Side-chain changes in a minibinder against a Metamycoplasmataceae thermonuclease family protein

Target, possibly one domain of the full protein: MSFSFFSISFTNSCNLVSHYSSEIFIENVIDGDTFLSNDSKYRILGIDTPETYDSSSNFKPTSGPQYFYGTLAKEKARELLGQTKVDIEALKKDKYDRWISKVTMKNGLDFSSYMIKNGYAIVRYISPIKSSYFYYYDSDYIDHLYDLQNYAKINKMGFWSESNAVLKKIYPK

Starting binder, 75 residues: MDAFLDAFNDVIKNAKSKDEIYSEMAAFVEEYGEDEFADYADQYLDDLEYAEEERAMELLKGYKSLIKKILERNQ

Structure prediction before any mutation:
């Protein structure tokens, strides 16, 4: 009487309220927007770093400016997060079993904000639209990320120092 | 900028199904991939995979409003 139908009612678990964890040790940085902690995989909220592997070519390394900037983003993420303790707001799991997460670095700064402002990543996978799969409730935070991206573009930070032709190679889609 | 939004509006006006929206938006991103706003269209395409058929247009209009807000901020 106090079970079975409770498990059925958790079809809404995909919309799990975010949980906050402090002092989570970052064991391994996979790439500029993905890391491991305690056997869990985490995906950084609101950013997309250039790819270092091409899944469409049997996971061969990417090449040229895409690989260069993807490696720079990974190295920066390793410098900032690797073997440190961070605070994590985990929002939900994606289809790859990764926690979509907002990460506050040990120094108190937002990791996504740093990567965007310095031209290591673009704003992606975050939306103020309530019906969006990428919905994030804090629209002021989203606006802030876009403001930082504009700052990076104007000041030619990181990969924004490159021509539009090279930028298309970095993010070919 | 008005030309960019006009092309986006043409997808809103003419597409009649989720599959047509996807095809038209994907073609738009391919053609305008160097535009600074192509990434928002890509975010919509990512989102569309999860959207129910009857909500695809509402979601598209939401992304148009987001792009328009960003355009106004950059001016």
């Amino acid at each position: 009487m106090s079970f079975s139908f409770f498990s059925i009612s958790f079809t809404n678990s995909c919309n799990l309220v975010s949980h906050y964890s402090s002092e989570i040790f970052i064991e391994n940085v996979i790439d500029g927007d993905t890391f491991l902690s305690n056997d869990s995989k985490y995906r950084i909220l609101g950013i997309d770093t250039p790819e270092t592997y091409d899944s469409s070519s049997n996971f061969k390394p990417t090449s040229g400016p895409q690989y260069f900037y993807g490696t720079l983003a990974k190295e920066k993420a390793r410098e900032l997060l690797g073997q440190t303790k961070v605070d994590i707001e985990a929002l939900k799991k994606d289809k790859y079993d990764r926690w979509i997460s907002k990460v506050t670095m040990k120094n108190g700064l937002d990791f996504s904000s740093y990567m965007i402002k310095n031209g290591y990543a673009i704003v992606r996978y975050i939306s103020p639209i309530k019906s969006s799969y990428f919905y994030y409730y804090d629209s002021d935070y989203i606006d802030h990320l876009y403001d930082l991206q504009n700052y990076a573009k104007i000041n030619k930070m990181g990969f924004w120092s490159e021509s539009n032709a090279v930028l298309k190679k970095i993010y070919p889609k | 900028m008005d030309a960019f939004l006009d092309a986006f509006n043409d997808v809103i006006k003419n597409a009649k199904s989720k599959d047509e929206i996807y095809s038209e938006m994907a073609a738009f991103v391919e053609e305008y991939g160097e535009d600074e706003f192509a990434d928002y269209a890509d975010q919509y395409l990512d989102d569309l995979e999860y959207a129910e058929e009857e909500r695809a247009m509402e979601l598209l209009k939401g992304y148009k409003s987001l792009i328009k807000k960003i355009l106004e901020r950059n001016q």

The binder initially docks mainly through helices 3 and 4. Its Asp46, Asp47 and Tyr50 face a target loop running from Arg124 to Phe134, which Leu59, Tyr63 and Leu66 also touch. Binder Tyr40, Lys69, Ile70 and Arg73 meet the target helix carrying Asp143 and Tyr146. All structures and binding effects described here come from computer prediction, not from experiments.

1. p.Gly62Gln is predicted to boost binding. Glycine in helix 4 only grazes target Ile129, whereas glutamine rests against it and hydrogen bonds to target Ser131. The gain probably comes from a side chain long enough to reach the loop, with a polar tip suited to serine. This becomes the best design so far.

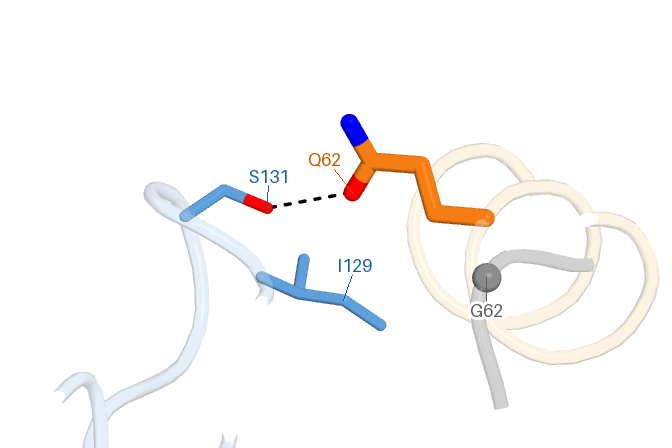
p.Gly62Gln beside target Ile129 and Ser131, with the old residue gray, the new one orange and the target's residues blue. These views use one predicted model apiece and draw its polar contacts as dashes; the text counts only contacts that most of the models share.

2. p.Glu36Asp + p.Tyr44Phe + p.Asp46Ala scores above the best design so far and replaces it. In helix 3, Ala46 keeps contact with target Tyr125 but gives up the aspartate's contact with Phe134 and its salt bridge to Arg124. Binder Asp42 takes over that bridge, and Asp39 engages target Tyr146 and Gln149, while Gln43 loses a hydrogen bond to the Ile126 backbone. Asp36 just brushes target Asn150, and position 44 stays off the interface. The rearrangement may be what helps, but no single substitution can be credited.

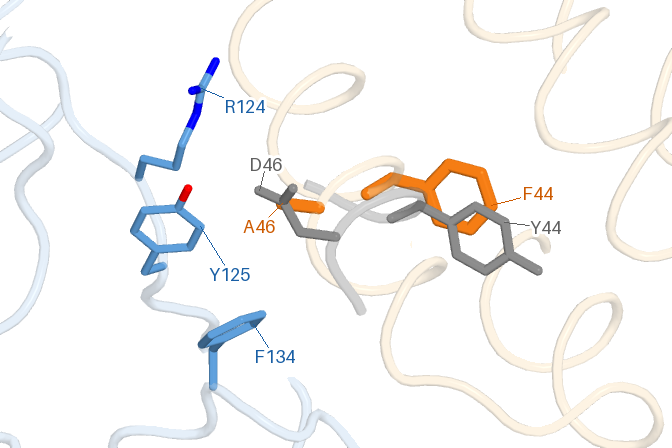
p.Asp46Ala and p.Tyr44Phe, with target Arg124, Tyr125 and Phe134.

3. With p.Leu66Tyr + p.Leu71Asp, computed binding goes up, and both helix 4 substitutions are kept. Leu66 touches target Pro128, while the larger tyrosine covers Ile129 too, plausibly because its ring suits these nonpolar side chains. Position 71 has no lasting target contact either way, though its contribution cannot be separated. Binder Asp39 slips off target Tyr146.

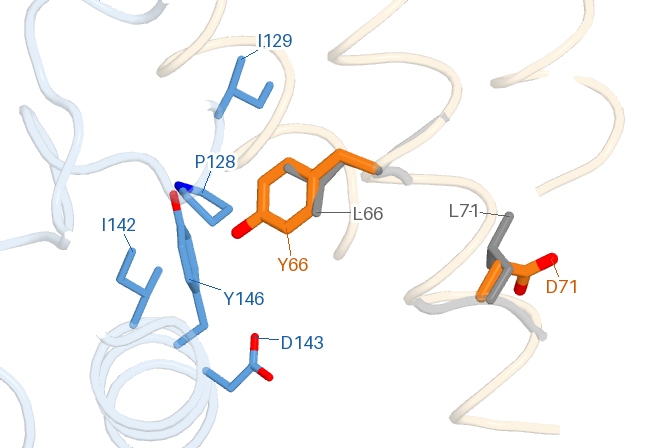
p.Leu66Tyr and p.Leu71Asp, with target Pro128, Ile129, Ile142, Asp143 and Tyr146.

4. p.Glu30Ala + p.Glu34Ile + p.Ala46Leu + p.Tyr66Ile is far inferior by the score and is dropped. Ala30 in helix 2 forfeits a salt bridge to target Lys168, and Ile34 trades a hydrogen bond with Asn164 for nonpolar contact with Leu167 and Tyr171. Ile66 still reaches target Pro128 and Ile129. Leu46 spreads onto target Arg124 and Phe134, while neighboring Asp47 loses its hold on Phe134 and the Tyr133 backbone. Crowding at 46 is one possible cause among several.

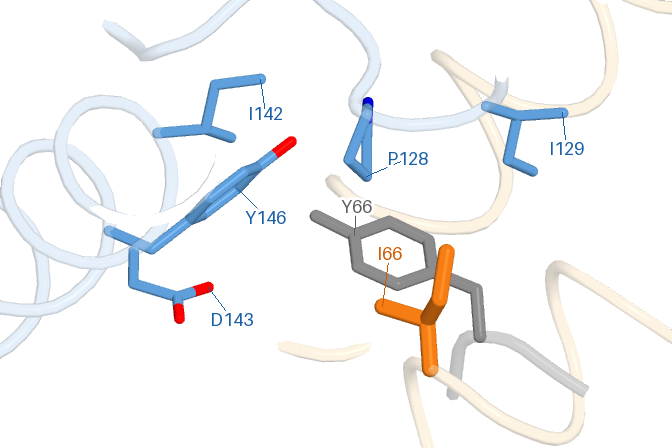
p.Tyr66Ile, with target Pro128, Ile129, Ile142, Asp143 and Tyr146.

5. p.Glu34Ala leaves computed binding about level and is not adopted. Shortening this binder loop residue removes both its hydrogen bond and its packing with target Asn164. That contact seems dispensable, so its loss alone is unlikely to explain variant 4.

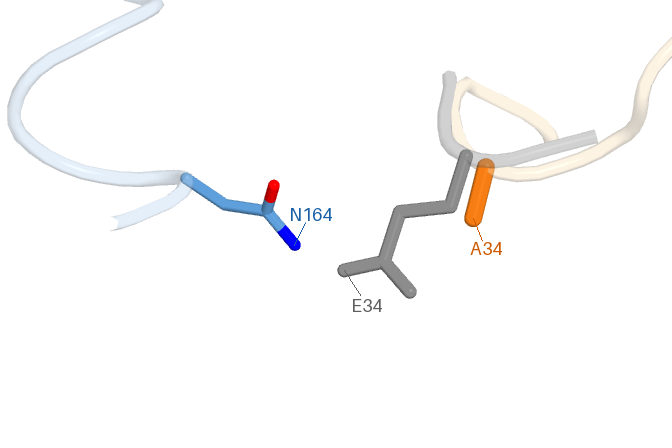
p.Glu34Ala near target Asn164.

6. p.Asp19Lys + p.Arg55Asp scores about the same as the best design so far, which stays. These opposite charge reversals, in helices 2 and 4, leave the net charge unchanged. Neither position holds a target contact before or after, which fits the result.

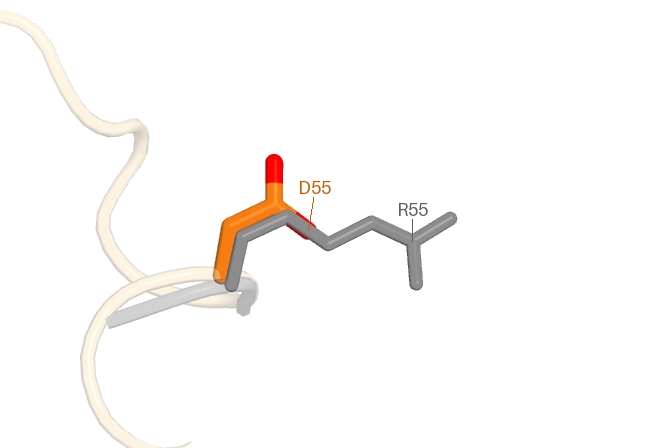
p.Arg55Asp, with no target residue close enough to draw.

7. p.Glu34Lys + p.Tyr50Arg is predicted to destabilize the complex severely and is discarded. No reliable docking emerges, so the new contacts are unknown. Tyr50 in helix 3 had been lying against target Lys95, Tyr133 and Phe134. Arginine removes that aromatic ring and could bring positive charge close to the lysine. Since Glu34 tolerates alanine, position 50 is the likelier cause, although lysine at 34 may do harm of its own.

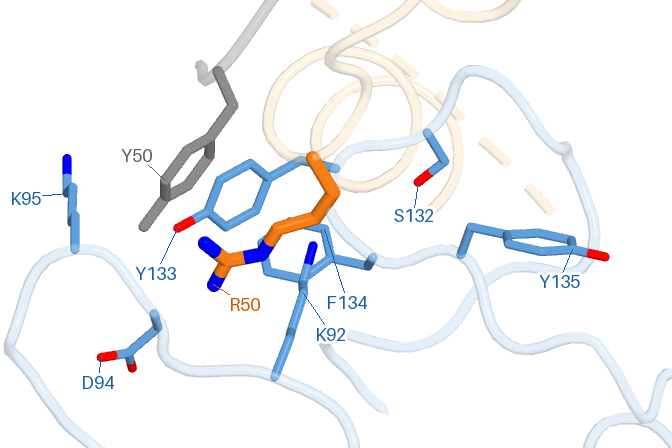
p.Tyr50Arg laid onto the earlier design's pose, with target residues including Lys95, Tyr133 and Phe134.

8. p.Asn14Ser makes no appreciable difference to the score and is left out. One small polar residue replaces another in helix 1, and neither engages the target.

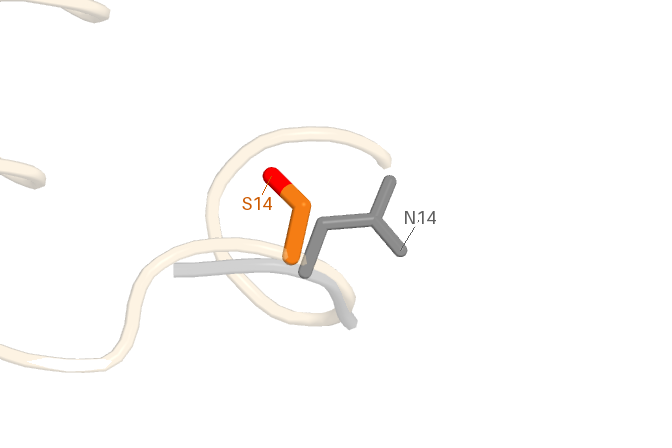
p.Asn14Ser, with no target residue within drawing range.

9. For p.Asp47Phe + p.Tyr66Ser, computed binding goes down steeply, and the pair is rejected. The binder can no longer be placed with confidence. Asp47 had hydrogen bonded to target Ser132 and the Tyr133 backbone while nestling against Phe134, and a phenylalanine side chain cannot make those bonds. Serine at 66 is probably too short to cover target Pro128 and Ile129. Either loss could account for the drop.

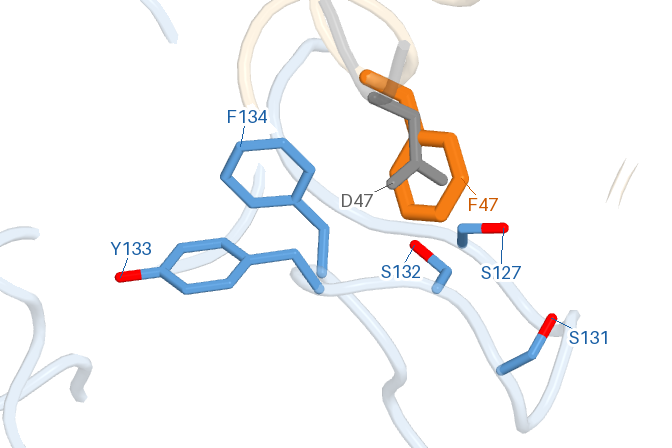
p.Asp47Phe laid onto the earlier design's pose, with target Ser127, Ser131, Ser132, Tyr133 and Phe134.

10. p.Tyr22Glu + p.Tyr66Phe scores far below the best design so far and goes no further. Phe66 lacks only the hydroxyl, yet it keeps target Pro128 and loses Ile129. In helix 2, Glu22 gives up the tyrosine's faint contact with target Lys173. These small differences hardly explain so large a fall. Tyr22 might also support the binder's own fold, so the hydroxyl at 66 cannot take the blame alone.

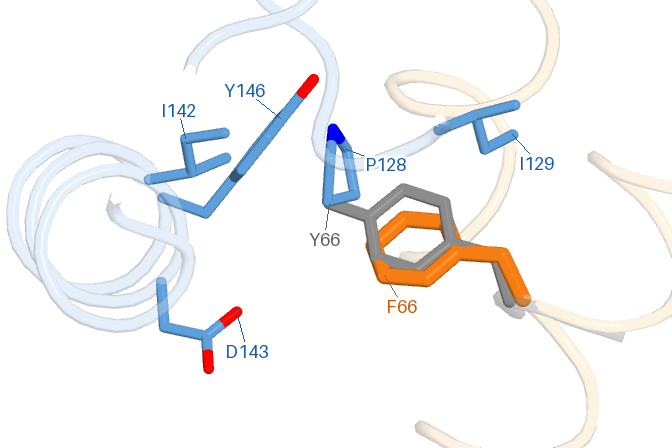
p.Tyr66Phe, with target Pro128, Ile129, Ile142, Asp143 and Tyr146.

11. p.Asp6Glu + p.Glu24Met + p.Phe37Leu + p.Lys64Tyr is superior by the score, and all four substitutions carry forward. There is one in each helix, and none has a persistent target contact before or after. The interface contacts offer no explanation, though a change in the binder's internal packing or helix stability is conceivable.

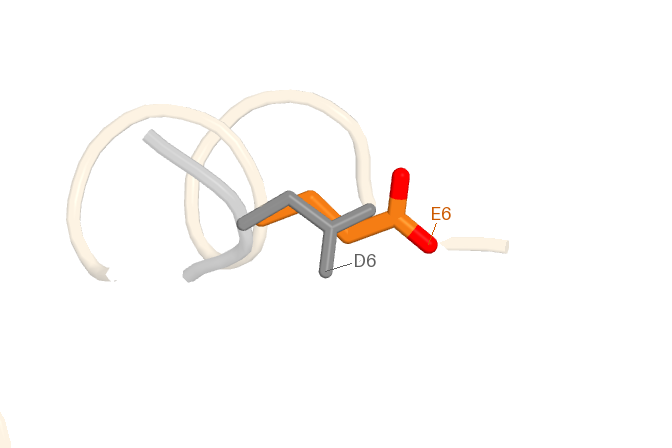
p.Asp6Glu, with no target residue near enough to show.

12. p.Tyr40Arg + p.Gln43Glu + p.Tyr50Asn + p.Gln62Lys is predicted to diminish binding drastically and is set aside. It yields no trustworthy binding mode. The substitutions remove the ring that sits on target Tyr146 and the ring that meets Lys95, Tyr133 and Phe134. They also put charges in place of the glutamines that hydrogen bond to the target's Tyr125 backbone and Ser131. Tyr50 is replaced here as in variant 7, which is suggestive but does not isolate it.

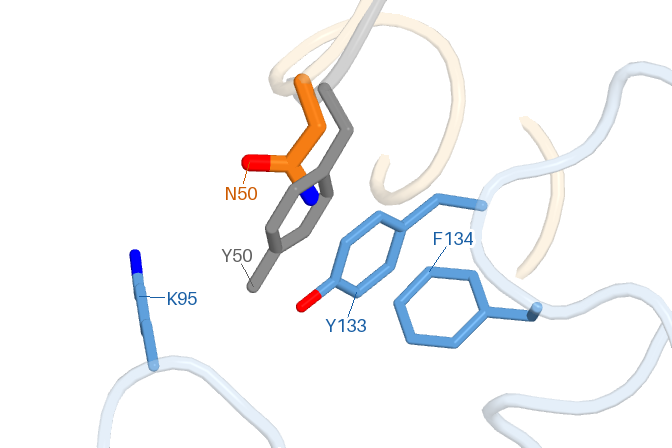
p.Tyr50Asn laid onto the earlier design's pose, with target Lys95, Tyr133 and Phe134.

13. p.Tyr40Trp + p.Asp42Glu scores below the best design so far, so neither helix 3 substitution stays. Glu42 preserves the salt bridge to target Arg124, and Trp40 adds Pro128 to the existing Tyr146 contact. Meanwhile, binder Tyr66 leaves target Ile129 and hydrogen bonds to Asp143. The bulkier tryptophan may be nudging Tyr66 aside, although the longer acid at 42 could also matter.

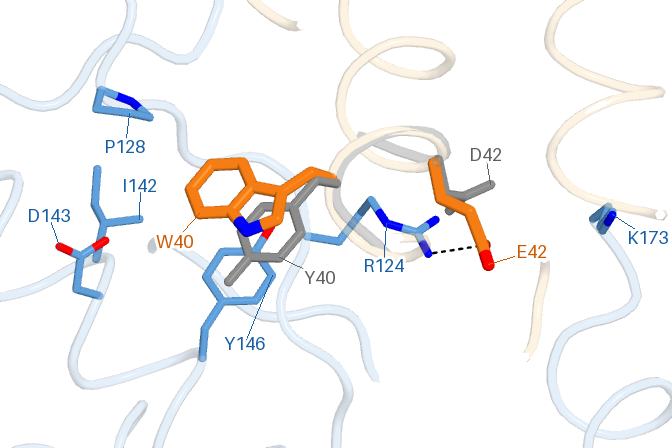
p.Tyr40Trp and p.Asp42Glu, with target residues including Arg124, Pro128, Asp143 and Tyr146.

14. p.Ala46Tyr + p.Tyr63Gln sends computed binding sharply down and is not retained. Tyr46 keeps target Tyr125 and adds packing and a hydrogen bond with Arg124. Gln63 in helix 4 stays on target Ile129 but loses the hydrogen bond to Ser127. Binder Asp47 loses its packing on Ser132 and Phe134 and its bond to the Tyr133 backbone. New contacts from binder Asp39 to Tyr146 and Tyr66 to Asp143 evidently do not compensate. As in variant 4, bulk at 46 coincides with a displaced Asp47, suggesting that room is limited.

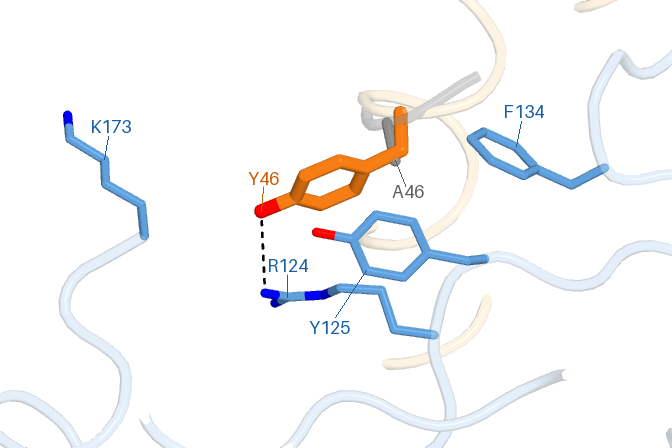
p.Ala46Tyr, with target Arg124, Tyr125, Phe134 and Lys173.

15. p.Asp2Asn + p.Glu52Lys is roughly equal by the score, leaving the best design so far in place. Both positions lie in binder loops and stay clear of the target. Elsewhere, binder Asp36 gains a salt bridge to target Lys153 and Asp39 touches Tyr146, with no evident benefit.

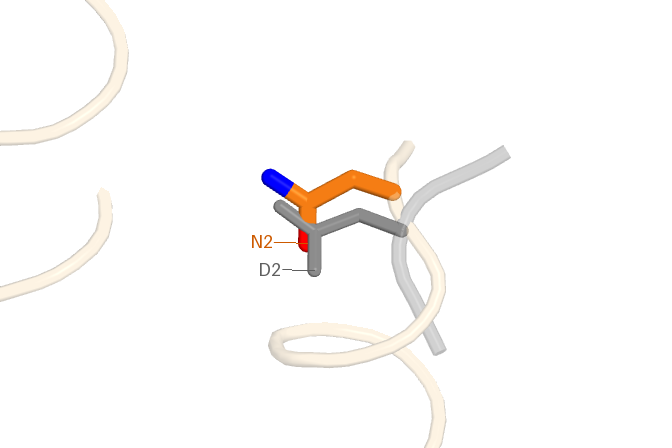
p.Asp2Asn, with no target residue close enough to appear.

16. Computed binding holds about steady with p.Gln43Ala + p.Tyr63Leu, which is not taken forward. Ala43 touches target Tyr146 in place of Tyr125, giving up the backbone hydrogen bond. Leu63 keeps target Ile129 but cannot bond to Ser127. Binder Glu34 loses its bond to Asn164, and Asp47 loses its Ser132 packing and Tyr133 bond while keeping Phe134. New contacts from binder Asp39 to Tyr146, Tyr40 to Asp143 and Leu59 to Ser132 may offset this. The Ser127 bond thus looks optional, which points toward position 46 in variant 14, although glutamine at 63 may simply fit less well than leucine.

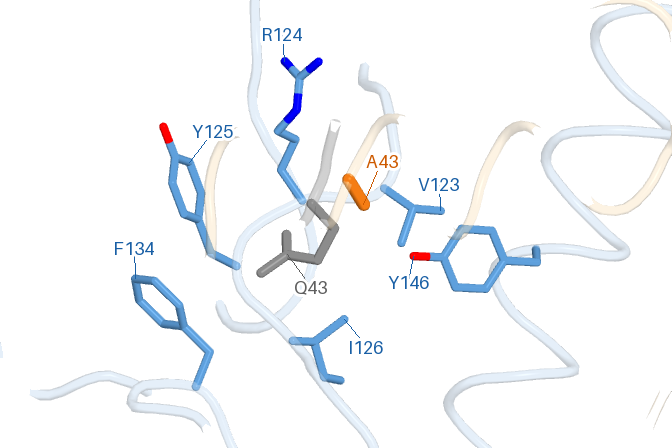
p.Gln43Ala, with target residues including Tyr125, Ile126 and Tyr146.

17. p.Asp39Gln + p.Asp47Asn + p.Tyr66Glu is predicted to destabilize the complex greatly and is rejected. The docking becomes too uncertain to assign contacts. Asp39 had bonded to target Gln149 and Lys153, and neutral glutamine cannot keep the salt bridge to the lysine. Asn47 retains the aspartate's shape but swaps one oxygen for a hydrogen bond donor, which may suit the target loop poorly. Glu66 puts a charge where a ring covered target Pro128 and Ile129. Any of these could contribute.

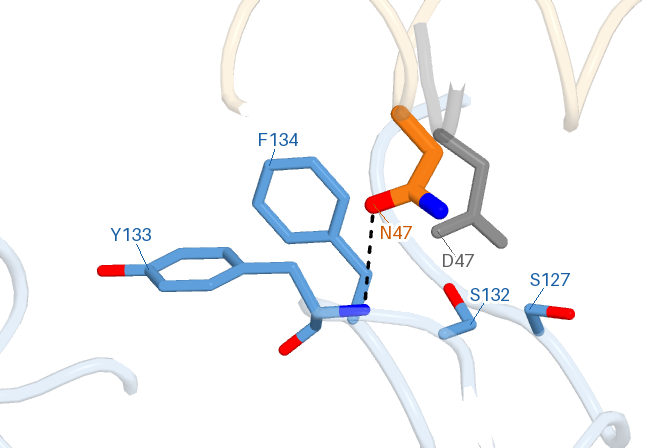
p.Asp47Asn, with target Ser127, Ser132, Tyr133 and Phe134.

The best design overall is variant 11, which combines the substitutions from variants 1, 2, 3 and 11. It scores far above the starting binder, and its interface is predicted with confidence.

Final sequence: MDAFLEAFNDVIKNAKSKDEIYSMMAAFVEEYGEDDLADYADQFLADLEYAEEERAMELLKQYYSYIKKIDERNQ

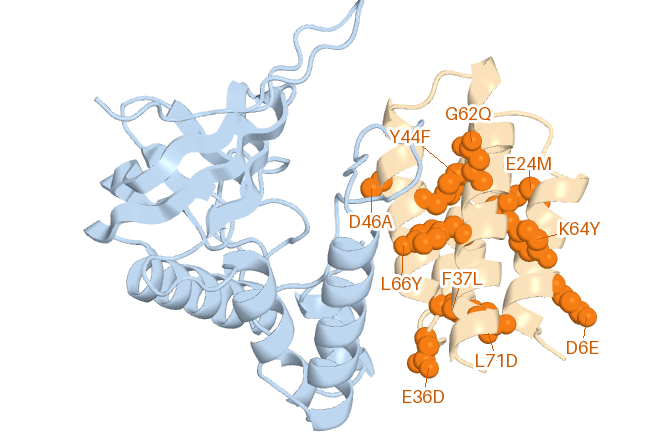
The final complex, with the target pale blue, the binder pale orange and side chains that differ from the start as orange spheres.

The predictions favor a binder that grips the target's Arg124 to Phe134 loop with two helices. On helix 4, they favor glutamine at 62 for target Ile129 and Ser131, the only gain traced to a single substitution. They also favor tyrosine at 66 over Pro128 and Ile129, and tyrosine or possibly leucine at 63. On helix 3, the preferred set is a small alanine at 46 against target Tyr125, aspartate at 47 for Ser132 to Phe134, and tyrosines at 50 and 40 for the Tyr133 patch and Tyr146.

Around this core, binder Glu30, Asp39, Asp42 and Arg73 pair with target Lys168, Lys153, Arg124 and Asp143, respectively. The hydrogen bonds from binder Glu34 and Gln43 appear expendable. The predictions argue against bulk at 46, tryptophan at 40, and replacing Asp47, Tyr50 or Tyr66, though each of those warnings rests on variants with several substitutions.